Our target is a dynein light chain from Anaeramoeba flamelloides, possibly just one domain of the protein. Dynein light chains are small subunits of the dynein motor complex. Here is the chain we are trying to bind.

Target: MSNQKTPILFIEIEGNDMKNEMRRDAVEVAVQGLNNQKLTSELEVAKFIKKKFDSKYGETWVCVVGSEFGSVVTPMPGHYILFRVGNMSIQLFKLKK

The binder is a nanobody, a single antibody domain that reaches its target mostly through three loops, CDR1, CDR2 and CDR3.

Starting binder: QVQLQESGGGLVAAGGSLRLSCAASGNVPSINIMGWYRQAPGKERELVASIYRDGSTDYADSVKGRFTISRDNAKNTVYLAMASLKPEDTAVYYCAAIVITPLDDNDNIDAFVEYWGQGTQVTVSS

The predicted pose of the binder on its target:
Amino acid sequence: MSNQKTPILFIEIEGNDMKNEMRRDAVEVAVQGLNNQKLTSELEVAKFIKKKFDSKYGETWVCVVGSEFGSVVTPMPGHYILFRVGNMSIQLFKLKK
Amino acid sequence: QVQLQESGGGLVAAGGSLRLSCAASGNVPSINIMGWYRQAPGKERELVASIYRDGSTDYADSVKGRFTISRDNAKNTVYLAMASLKPEDTAVYYCAAIVITPLDDNDNIDAFVEYWGQGTQVTVSS
């Protein structure tokens, strides 16, 4: 009997200057937010990710979640990632002081 | 492959308590997220609780304050302590594990894999 019933999804990193631990945290928190059935909108997922990162890495993080968007930002160095989980793009970065 | 085995289900009177366990076995990689889901007859499967690698947790509103998820990382085991049980908690409870694994040498692609247990029945009598 197989324990695996869900298709494998790919997570594609489209831009990143985070160190490995922070990158892994970003992906994991996004996956948890997208799997959480109480978070029923892209805005709620973005708030969840932002809150987790503000708590762990200090304020002030910005998170954008959506299927298609363009953006230009100038984040704090080492604190930027853009990735896709399935059809959902997540941009997460920390503002420069 | 990863196998998940639940235990601790059963019949309990309303107001009672149960503790579910879920052990991961087989070729176990580092599991990123573990959680409990439940499915009552005629309803969709719903998330009950999740526990994160950093120890943080999330709960469904319907169980918050009554259920507690915890994890023993050394044993790759997750627990669900259920208190103040109600008849509406009656369901098959499934353990789930989420593994996120890098697929390329440059860490540009990760795979997301979900593993599920077979489920354990919890029945709460009125």
């Amino acid at each position: 009997m197989s324990n695996q019933k869900t298709p494998i999804l790919f997570i594609e990193i489209e831009g990143n200057d985070m160190k490995n631990e922070m990158r892994r945290d970003a992906v994991e928190v996004a996956v948890q937010g997208l799997n959480n059935q109480k978070l029923t909108s892209e805005l709620e997922v973005a708030k969840f990710i932002k809150k987790k990162f503000d708590s762990k890495y200090g304020e002030t993080w910005v998170c954008v979640v959506g299927s298609e968007f363009g953006s230009v930002v100038t984040p704090m160095p080492g604190h930027y990632i853009l990735f896709r989980v399935g059809n959902m793009s997540i941009q997460l970065f920390k503002l420069k002081k | 492959q990863v196998q998940l085995q639940e235990s601790g289900g059963g019949l309990v009177a309303a107001g009672g308590s149960l503790r579910l366990s879920c052990a991961a076995s087989g070729n176990v990689p580092s599991i990123n997220i573990m959680g409990w889901y439940r499915q009552a007859p005629g309803k969709e499967r719903e998330l009950v609780a999740s526990i994160y690698r950093d120890g943080s947790t999330d709960y469904a509103d319907s169980v918050k304050g009554r259920f507690t998820i915890s994890r023993d990382n050394a044993k790759n085991t997750v627990y669900l302590a259920m208190a103040s049980l109600k008849p509406e908690d009656t369901a098959v409870y499934y353990c789930a594990a989420i593994v996120i694994t890098p697929l390329d040498d440059n860490d540009n692609i990760d795979a997301f894999v979900e593993y599920w247990g077979q489920g354990t029945q919890v029945t709460v009598s009125s």

Residues are numbered straight along each chain as shown, not by an antibody scheme. And one caution for the whole talk: every structure and every outcome you hear about is a computer prediction, and none of it has been measured in an assay.

So how does the starting design sit? CDR3 runs beside a target strand, and the two pair backbone to backbone: binder N108 with target I13, D110 with I11, F112 with L9. Around that pairing, the binder's I100, L103, I109 and F112 supply greasy contacts. CDR1 and CDR2 cover helical parts of the target, where N32 and I33 rest against E28, and R53 forms salt bridges with D25 and E28. At the edge, framework residue D61 pairs with target K38.

We change this binder step by step, always comparing with the best version so far, which I'll call the incumbent. Try to guess each result before I give it.

## Candidate 1: Y52T

We begin in CDR2. Y52 lays its large aromatic ring against V29, Q32 and K52 of the target. The substitution puts a much smaller threonine there.

Outcome of Y52T: it is predicted to stabilize the complex with the target, and by a wide margin. This candidate becomes the incumbent.

T52 itself has only slight contact with E28 and Q32. The gains are in its neighbors: the Y37 side chain now hydrogen-bonds to the backbone of N35, and the backbones of S56 and T57 reach Q32 and K52. One contact, Q118 on M1, disappears. Perhaps the smaller side chain lets this side of the binder settle closer.

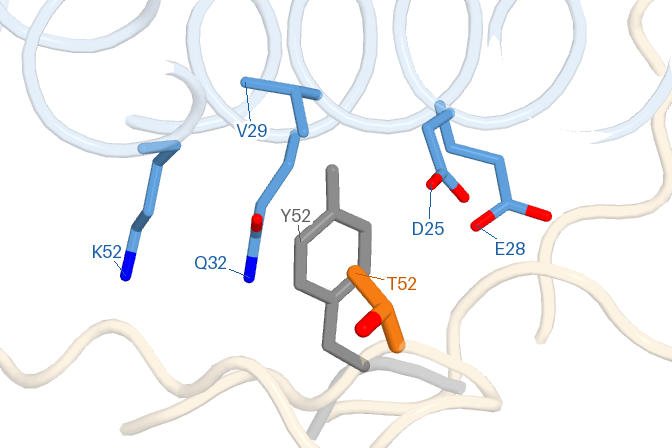
Close-up of Y52T, with the old side chain in gray, the new one in orange, and target residues D25, E28, V29, Q32 and K52 in blue. Dashes in these pictures mark polar contacts in a single prediction; the text counts only contacts that most of the models share.

## Candidate 2: I33F

Now CDR1. In the incumbent, I33 nestles against E28, V31 and Q32. Phenylalanine is also hydrophobic, but larger and aromatic.

In comparison to the incumbent, the binder carrying I33F shows a large predicted loss of affinity for the target. The incumbent stays.

The model doesn't settle on a trustworthy placement, so we have no new contacts to read. A plausible inference is that the bigger ring doesn't fit the space isoleucine fills.

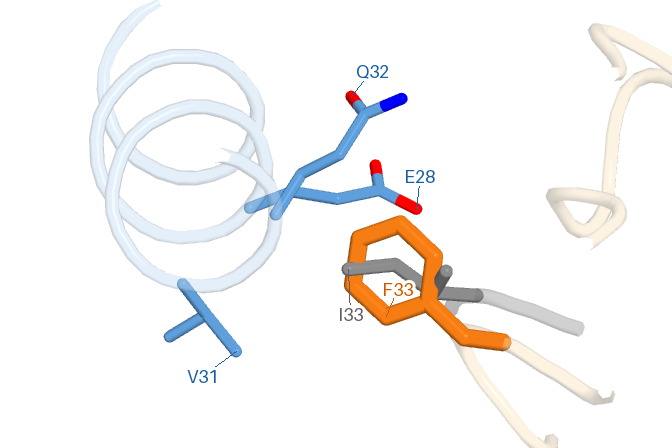
Close-up of I33F, with target residues E28, V31 and Q32.

## Candidate 3: T57I

Back to CDR2. T57 touches the target through its backbone, which hydrogen-bonds to K52. Isoleucine swaps a polar side chain for a greasy one.

For the binder in complex with the target, T57I is predicted to be an affinity-neutral change. We keep the incumbent.

The backbone bond to K52 is still there. That probably explains the quiet result: the listed contact never depended on the side chain.

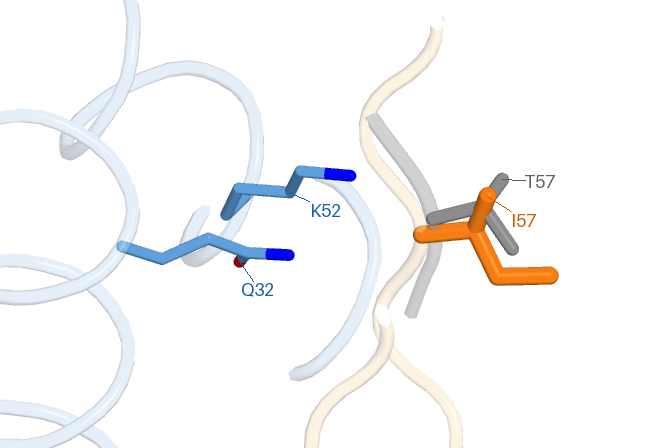
Close-up of T57I, with target residues Q32 and K52.

## Candidate 4: D110Q

This one is in the middle of CDR3. D110 pairs backbone to backbone with I11, packs against it, and forms a salt bridge with R23. Glutamine is polar but uncharged, so that salt bridge has to go.

Following D110Q, this binder is predicted to bind the target about as strongly as before. The incumbent holds its place.

Q110 keeps both the pairing and the packing at I11. The backbone bond from D107 to R23 is lost, while R53 gains a salt bridge with E28 and contact with R24, and I100 now touches I11. My reading is that the retained strand pairing and these gains offset the lost charge pair.

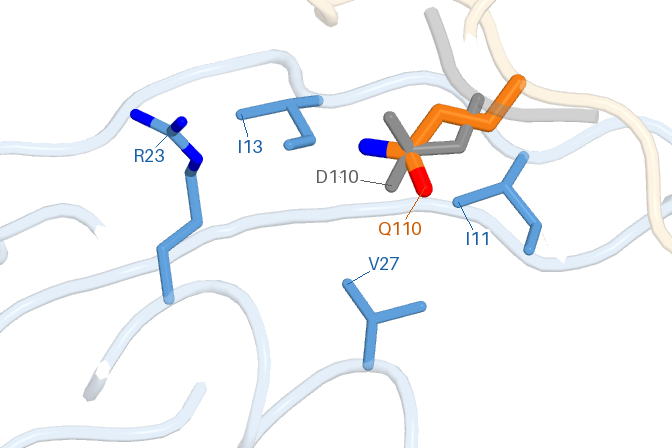
Close-up of D110Q, with target residues I11, I13, R23 and V27.

## Candidate 5: D58M

At the end of CDR2, D58 hydrogen-bonds to N36 and packs against Q32 and F48. Methionine is longer, flexible and hydrophobic.

For D58M, the call is a binder likely looser than the incumbent. It is not carried forward.

M58 actually touches more of the target, namely Q32, N36, L39 and F48, and R53 picks up a salt bridge with E28. What's missing is the hydrogen bond to N36. The likely lesson is that extra greasy contact doesn't make up for that polar one.

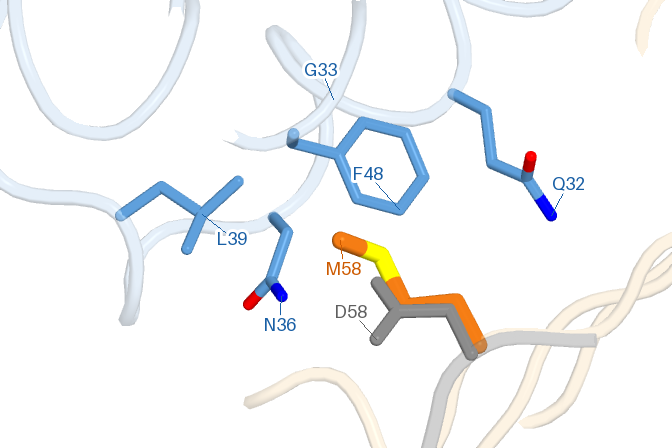
Close-up of D58M, with target residues Q32, G33, N36, L39 and F48.

## Candidate 6: N32K

In CDR1, N32 packs against E28 and hydrogen-bonds to it. Lysine is positive and E28 is negative, so on paper this might look attractive.

Outcome of N32K: it is predicted to destabilize the complex with the target severely. We return to the incumbent.

Again there is no reliable placement, so the contacts can't tell us why. What we can say is that opposite charges on paper don't guarantee a good fit; the longer, charged side chain may simply not be accommodated.

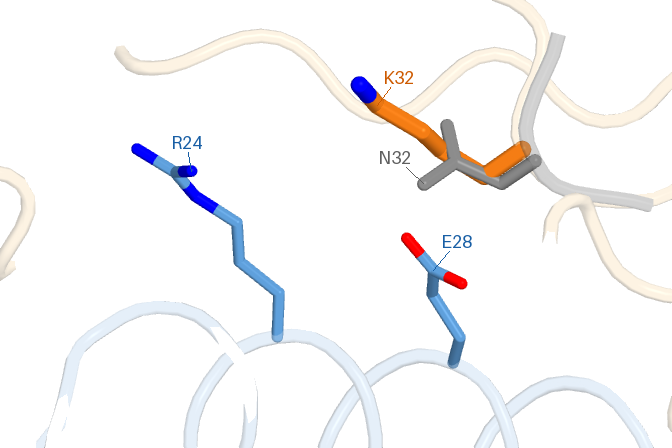
Close-up of N32K, with target residues R24 and E28.

## Candidate 7: V113Q

Late in CDR3, V113 packs against K5 and I8, in a loop of the target. Glutamine is longer and polar.

In comparison to the incumbent, the binder carrying V113Q shows essentially no predicted change in affinity for the target. The incumbent remains.

Q113 still rests on I8 but lets go of K5, while the backbone of the binder's L4 gains a hydrogen bond to N3. Those small changes may roughly cancel.

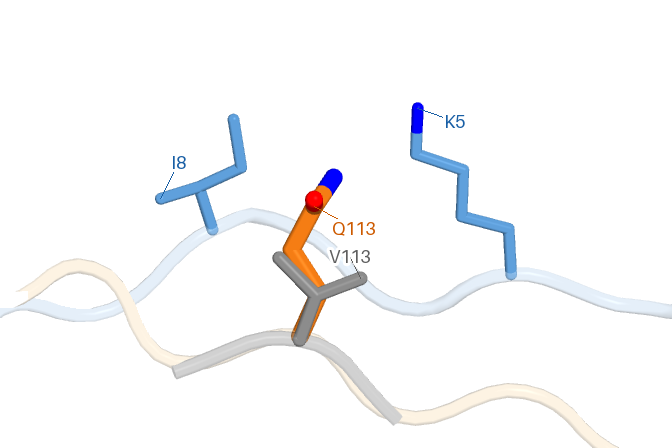
Close-up of V113Q, with target residues K5 and I8.

## Candidate 8: I98E with F112Y

Two CDR3 substitutions arrive together. I98 packs against V31. F112 pairs its backbone with L9 and packs against L9, I11 and V31. The first change introduces a negative charge; the second adds a hydroxyl to an aromatic ring.

For the binder in complex with the target, the I98E and F112Y pair is predicted to be a strongly affinity-reducing change. Neither is kept.

No dependable pose comes out, and nothing here separates the two. A charge placed where isoleucine met valine is a reasonable suspect, but only a suspect.

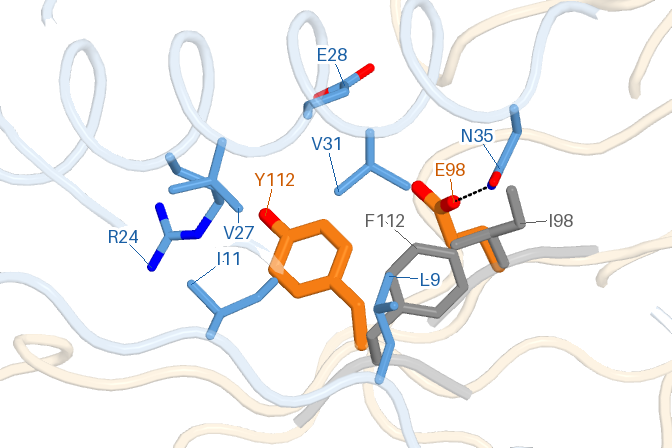
Close-up of I98E and F112Y, with target residues L9, I11, R24, V27, E28, V31 and N35.

## Candidate 9: I98Q

The same position, now alone. I98 still packs against V31 in the incumbent, and glutamine is polar but carries no charge.

Following I98Q, this binder is predicted to bind the target more weakly. The incumbent survives.

Q98 finds a hydrogen bond to N35, but the packing on V31 is gone. So are the bond from Y37 to the backbone of N35, the contact of I100 with E28, and that of F112 with I11. One new polar contact probably doesn't repay those losses.

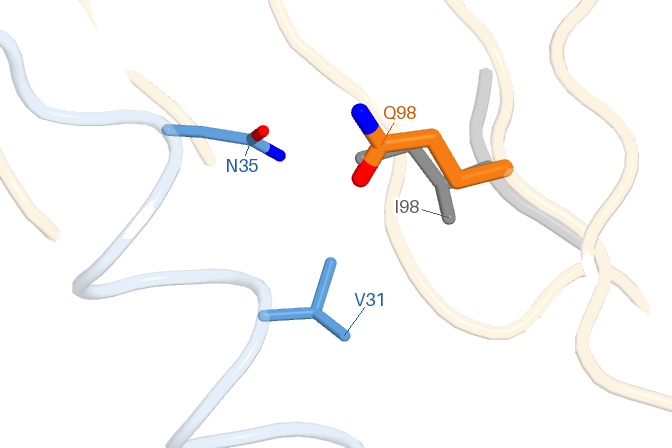
Close-up of I98Q, with target residues V31 and N35.

## Candidate 10: S50T

S50, at the start of CDR2, hydrogen-bonds to Q32. Threonine keeps the hydroxyl and adds a methyl group.

For S50T, expect a binder likely looser than the incumbent. Serine stays.

The bond to Q32 survives, and R53 even gains a salt bridge with E28. But Y37 loses its hold on the backbone of N35. The extra methyl may crowd a tight spot.

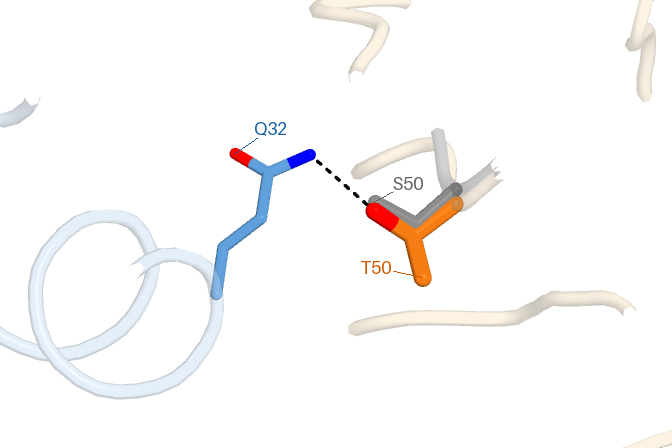
Close-up of S50T, with target residue Q32.

## Candidate 11: I33D

We return to I33, which rests on E28, V31 and Q32. This time the replacement is aspartate, smaller and negative.

Outcome of I33D: it is predicted to destabilize the complex with the target, by a large amount. Isoleucine remains in the incumbent.

D33 sits close to D25 and E28, both also negative, so repulsion is the natural inference. Several contacts appear elsewhere, including a salt bridge from D58 to K52, but Y37 loses N35, and L47 loses both N36 and Q37.

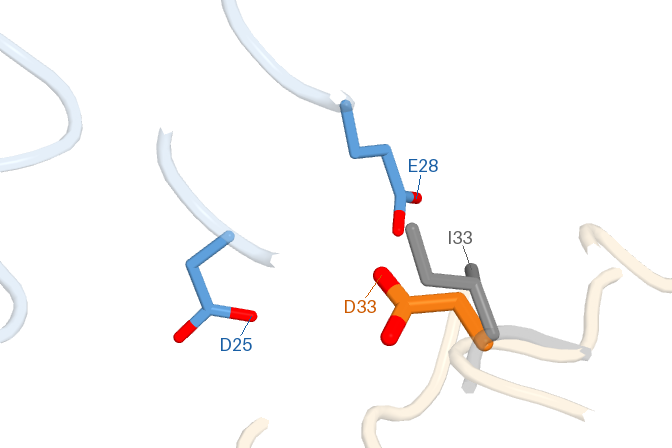
Close-up of I33D, with the old binder laid onto the new pose and target residues D25 and E28.

## Candidate 12: S56H

In CDR2, S56 hydrogen-bonds to K52 through its side chain and to Q32 through its backbone. Histidine is larger and aromatic.

In comparison to the incumbent, the binder carrying S56H shows a predicted loss of affinity for the target. We leave serine in place.

This is a puzzle. H56 hydrogen-bonds to D25, packs against V29, K52 and K56, and keeps the backbone bond to Q32. R53 also gains a salt bridge with E28. Against that, I100 loses E28 and V31. Perhaps the bulk disturbs CDR3, but the contacts don't settle it.

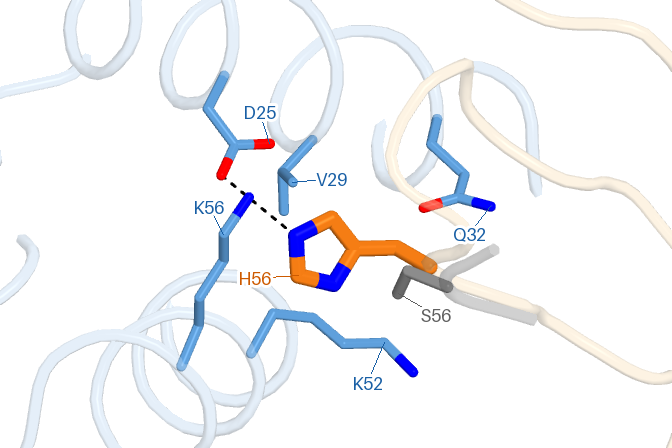
Close-up of S56H, with target residues D25, V29, Q32, K52 and K56.

## Candidate 13: I98F

Position 98 once more, where isoleucine packs against V31. Phenylalanine stays hydrophobic but is larger and aromatic.

For the binder in complex with the target, I98F is predicted to be an affinity-enhancing change. It becomes the new incumbent.

F98 packs on N35 rather than V31, and E114 gives up a hydrogen bond to N35. By contact list alone, this hardly looks like an improvement. The broad ring may cover N35 well, but that is tentative.

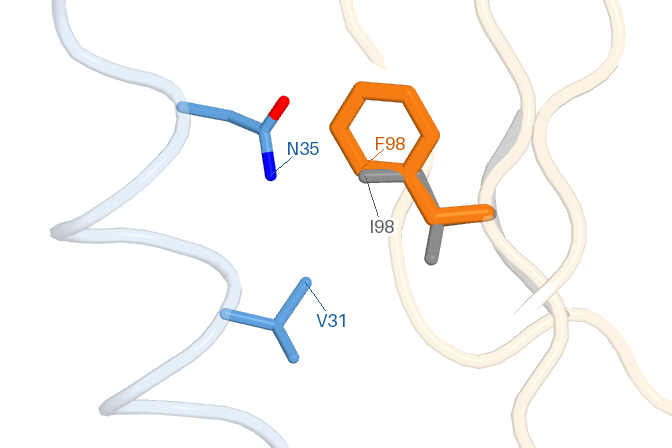
Close-up of I98F, with target residues V31 and N35.

## Candidate 14: Y115F

Near the end of CDR3, Y115 only grazes Q4. The substitution removes its hydroxyl and keeps the ring.

Following Y115F, this binder is predicted to bind the target about as strongly as before. The incumbent is unchanged.

F115 makes equally light contact with Q4, K5 and T6, and E46 now rests on Q37. The hydroxyl had no listed bond to the target, so losing it plausibly costs little.

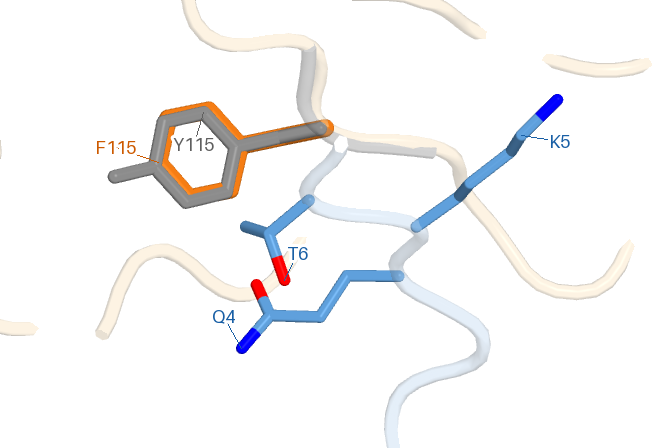
Close-up of Y115F, with target residues Q4, K5 and T6.

## Candidate 15: T57L with F112L

Another pair. T57 bonds to K52 through its backbone. F112 pairs its backbone with L9 and packs against L9, I11 and V31. Both become leucine.

For T57L with F112L, the forecast is a binder likely tighter than the incumbent. Both substitutions are carried forward.

Both backbone contacts persist. L112 still packs on L9 and V31, though not I11, and I100 loses V31. Elsewhere, E46 forms a salt bridge with K38, R53 forms one with E28, and the S56 side chain reaches Q32. Leucine's smaller, flexible shape may help at 112, but the two changes came together and the credit can't be divided.

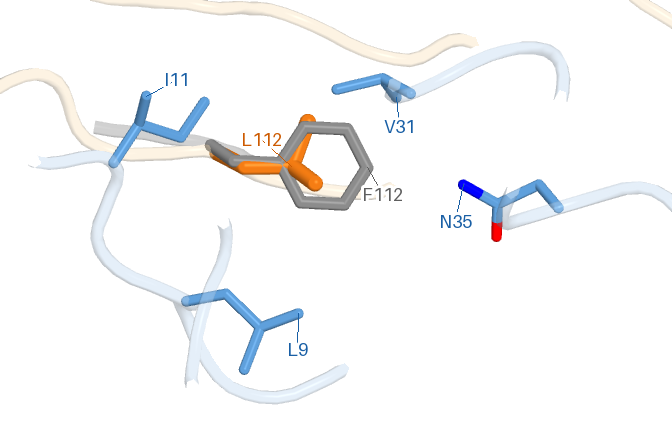
Close-up of F112L, with target residues L9, I11, V31 and N35.

## Candidate 16: R53W with N108W

Two tryptophans at once. R53 forms a salt bridge with E28, although it also sits near the like-charged R24. N108 pairs backbone to backbone with I13.

Outcome of R53W with N108W: the pair is predicted to destabilize the complex with the target severely. The incumbent stands.

W53 keeps only a hydrogen bond to E28. W108 holds its pairing and adds packing on I13. Meanwhile Y37 loses N35, L47 loses Q37, and the S56 backbone loses Q32. Two bulky rings may push the binder out of position, but we can't say which matters more.

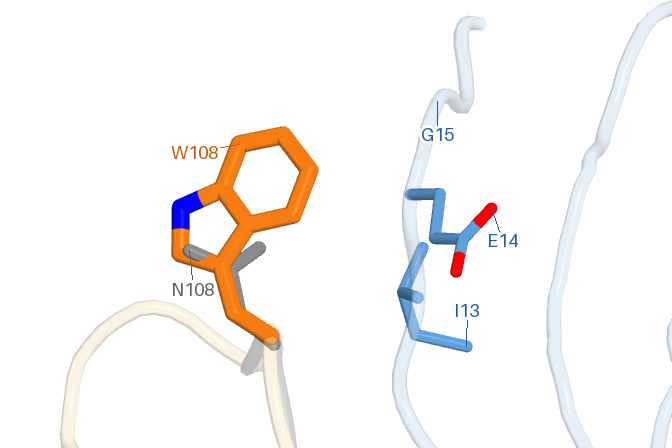
Close-up of N108W, with target residues I13, E14 and G15.

## Where we end up

The overall best is the incumbent from candidate 15. It carries Y52T, I98F, T57L and F112L, and is predicted to bind far more strongly than the starting design.

Final binder: QVQLQESGGGLVAAGGSLRLSCAASGNVPSINIMGWYRQAPGKERELVASITRDGSLDYADSVKGRFTISRDNAKNTVYLAMASLKPEDTAVYYCAAFVITPLDDNDNIDALVEYWGQGTQVTVSS

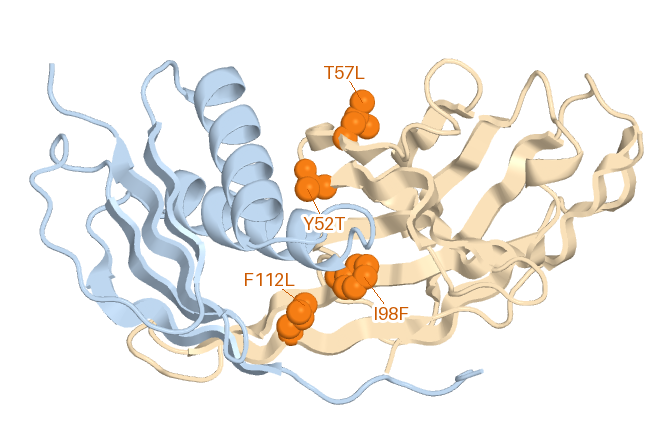
The whole final complex, with the target in pale blue, the binder in pale orange, and the side chains that differ from the start as orange spheres.

## What this target wants

First, the predictions favor keeping the CDR3 strand pairing: 108 with I13, 110 with I11, 112 with L9. Because the backbone does that work, position 110 tolerates aspartate or glutamine. At 112, a hydrophobic side chain suits L9 and V31; leucine looks good, though it was only tried alongside T57L.

Position 98 wants something hydrophobic, with phenylalanine ahead of isoleucine and glutamine behind both. Glutamate fared badly there, but in company with F112Y.

Against the helical surface, fit matters. Keep isoleucine at 33, since both a bigger ring and a negative charge were costly. Keep asparagine at 32, serine at 50 and 56, and aspartate at 58 for its bond to N36. At 52, small threonine beats tyrosine. Arginine at 53 suits negative E28, though its replacement was tested only with N108W. That salt bridge also appears in several weaker candidates, so it guarantees nothing by itself.

Positions 113 and 115 look forgiving, and so does 57, at least for isoleucine.

Above all, avoid judging a substitution by its own new contacts. Methionine at 58 and histidine at 56 both gained some, and both were predicted to weaken binding. Check the neighbors too, especially Y37 and its bond to N35, which vanished in several of the weaker candidates.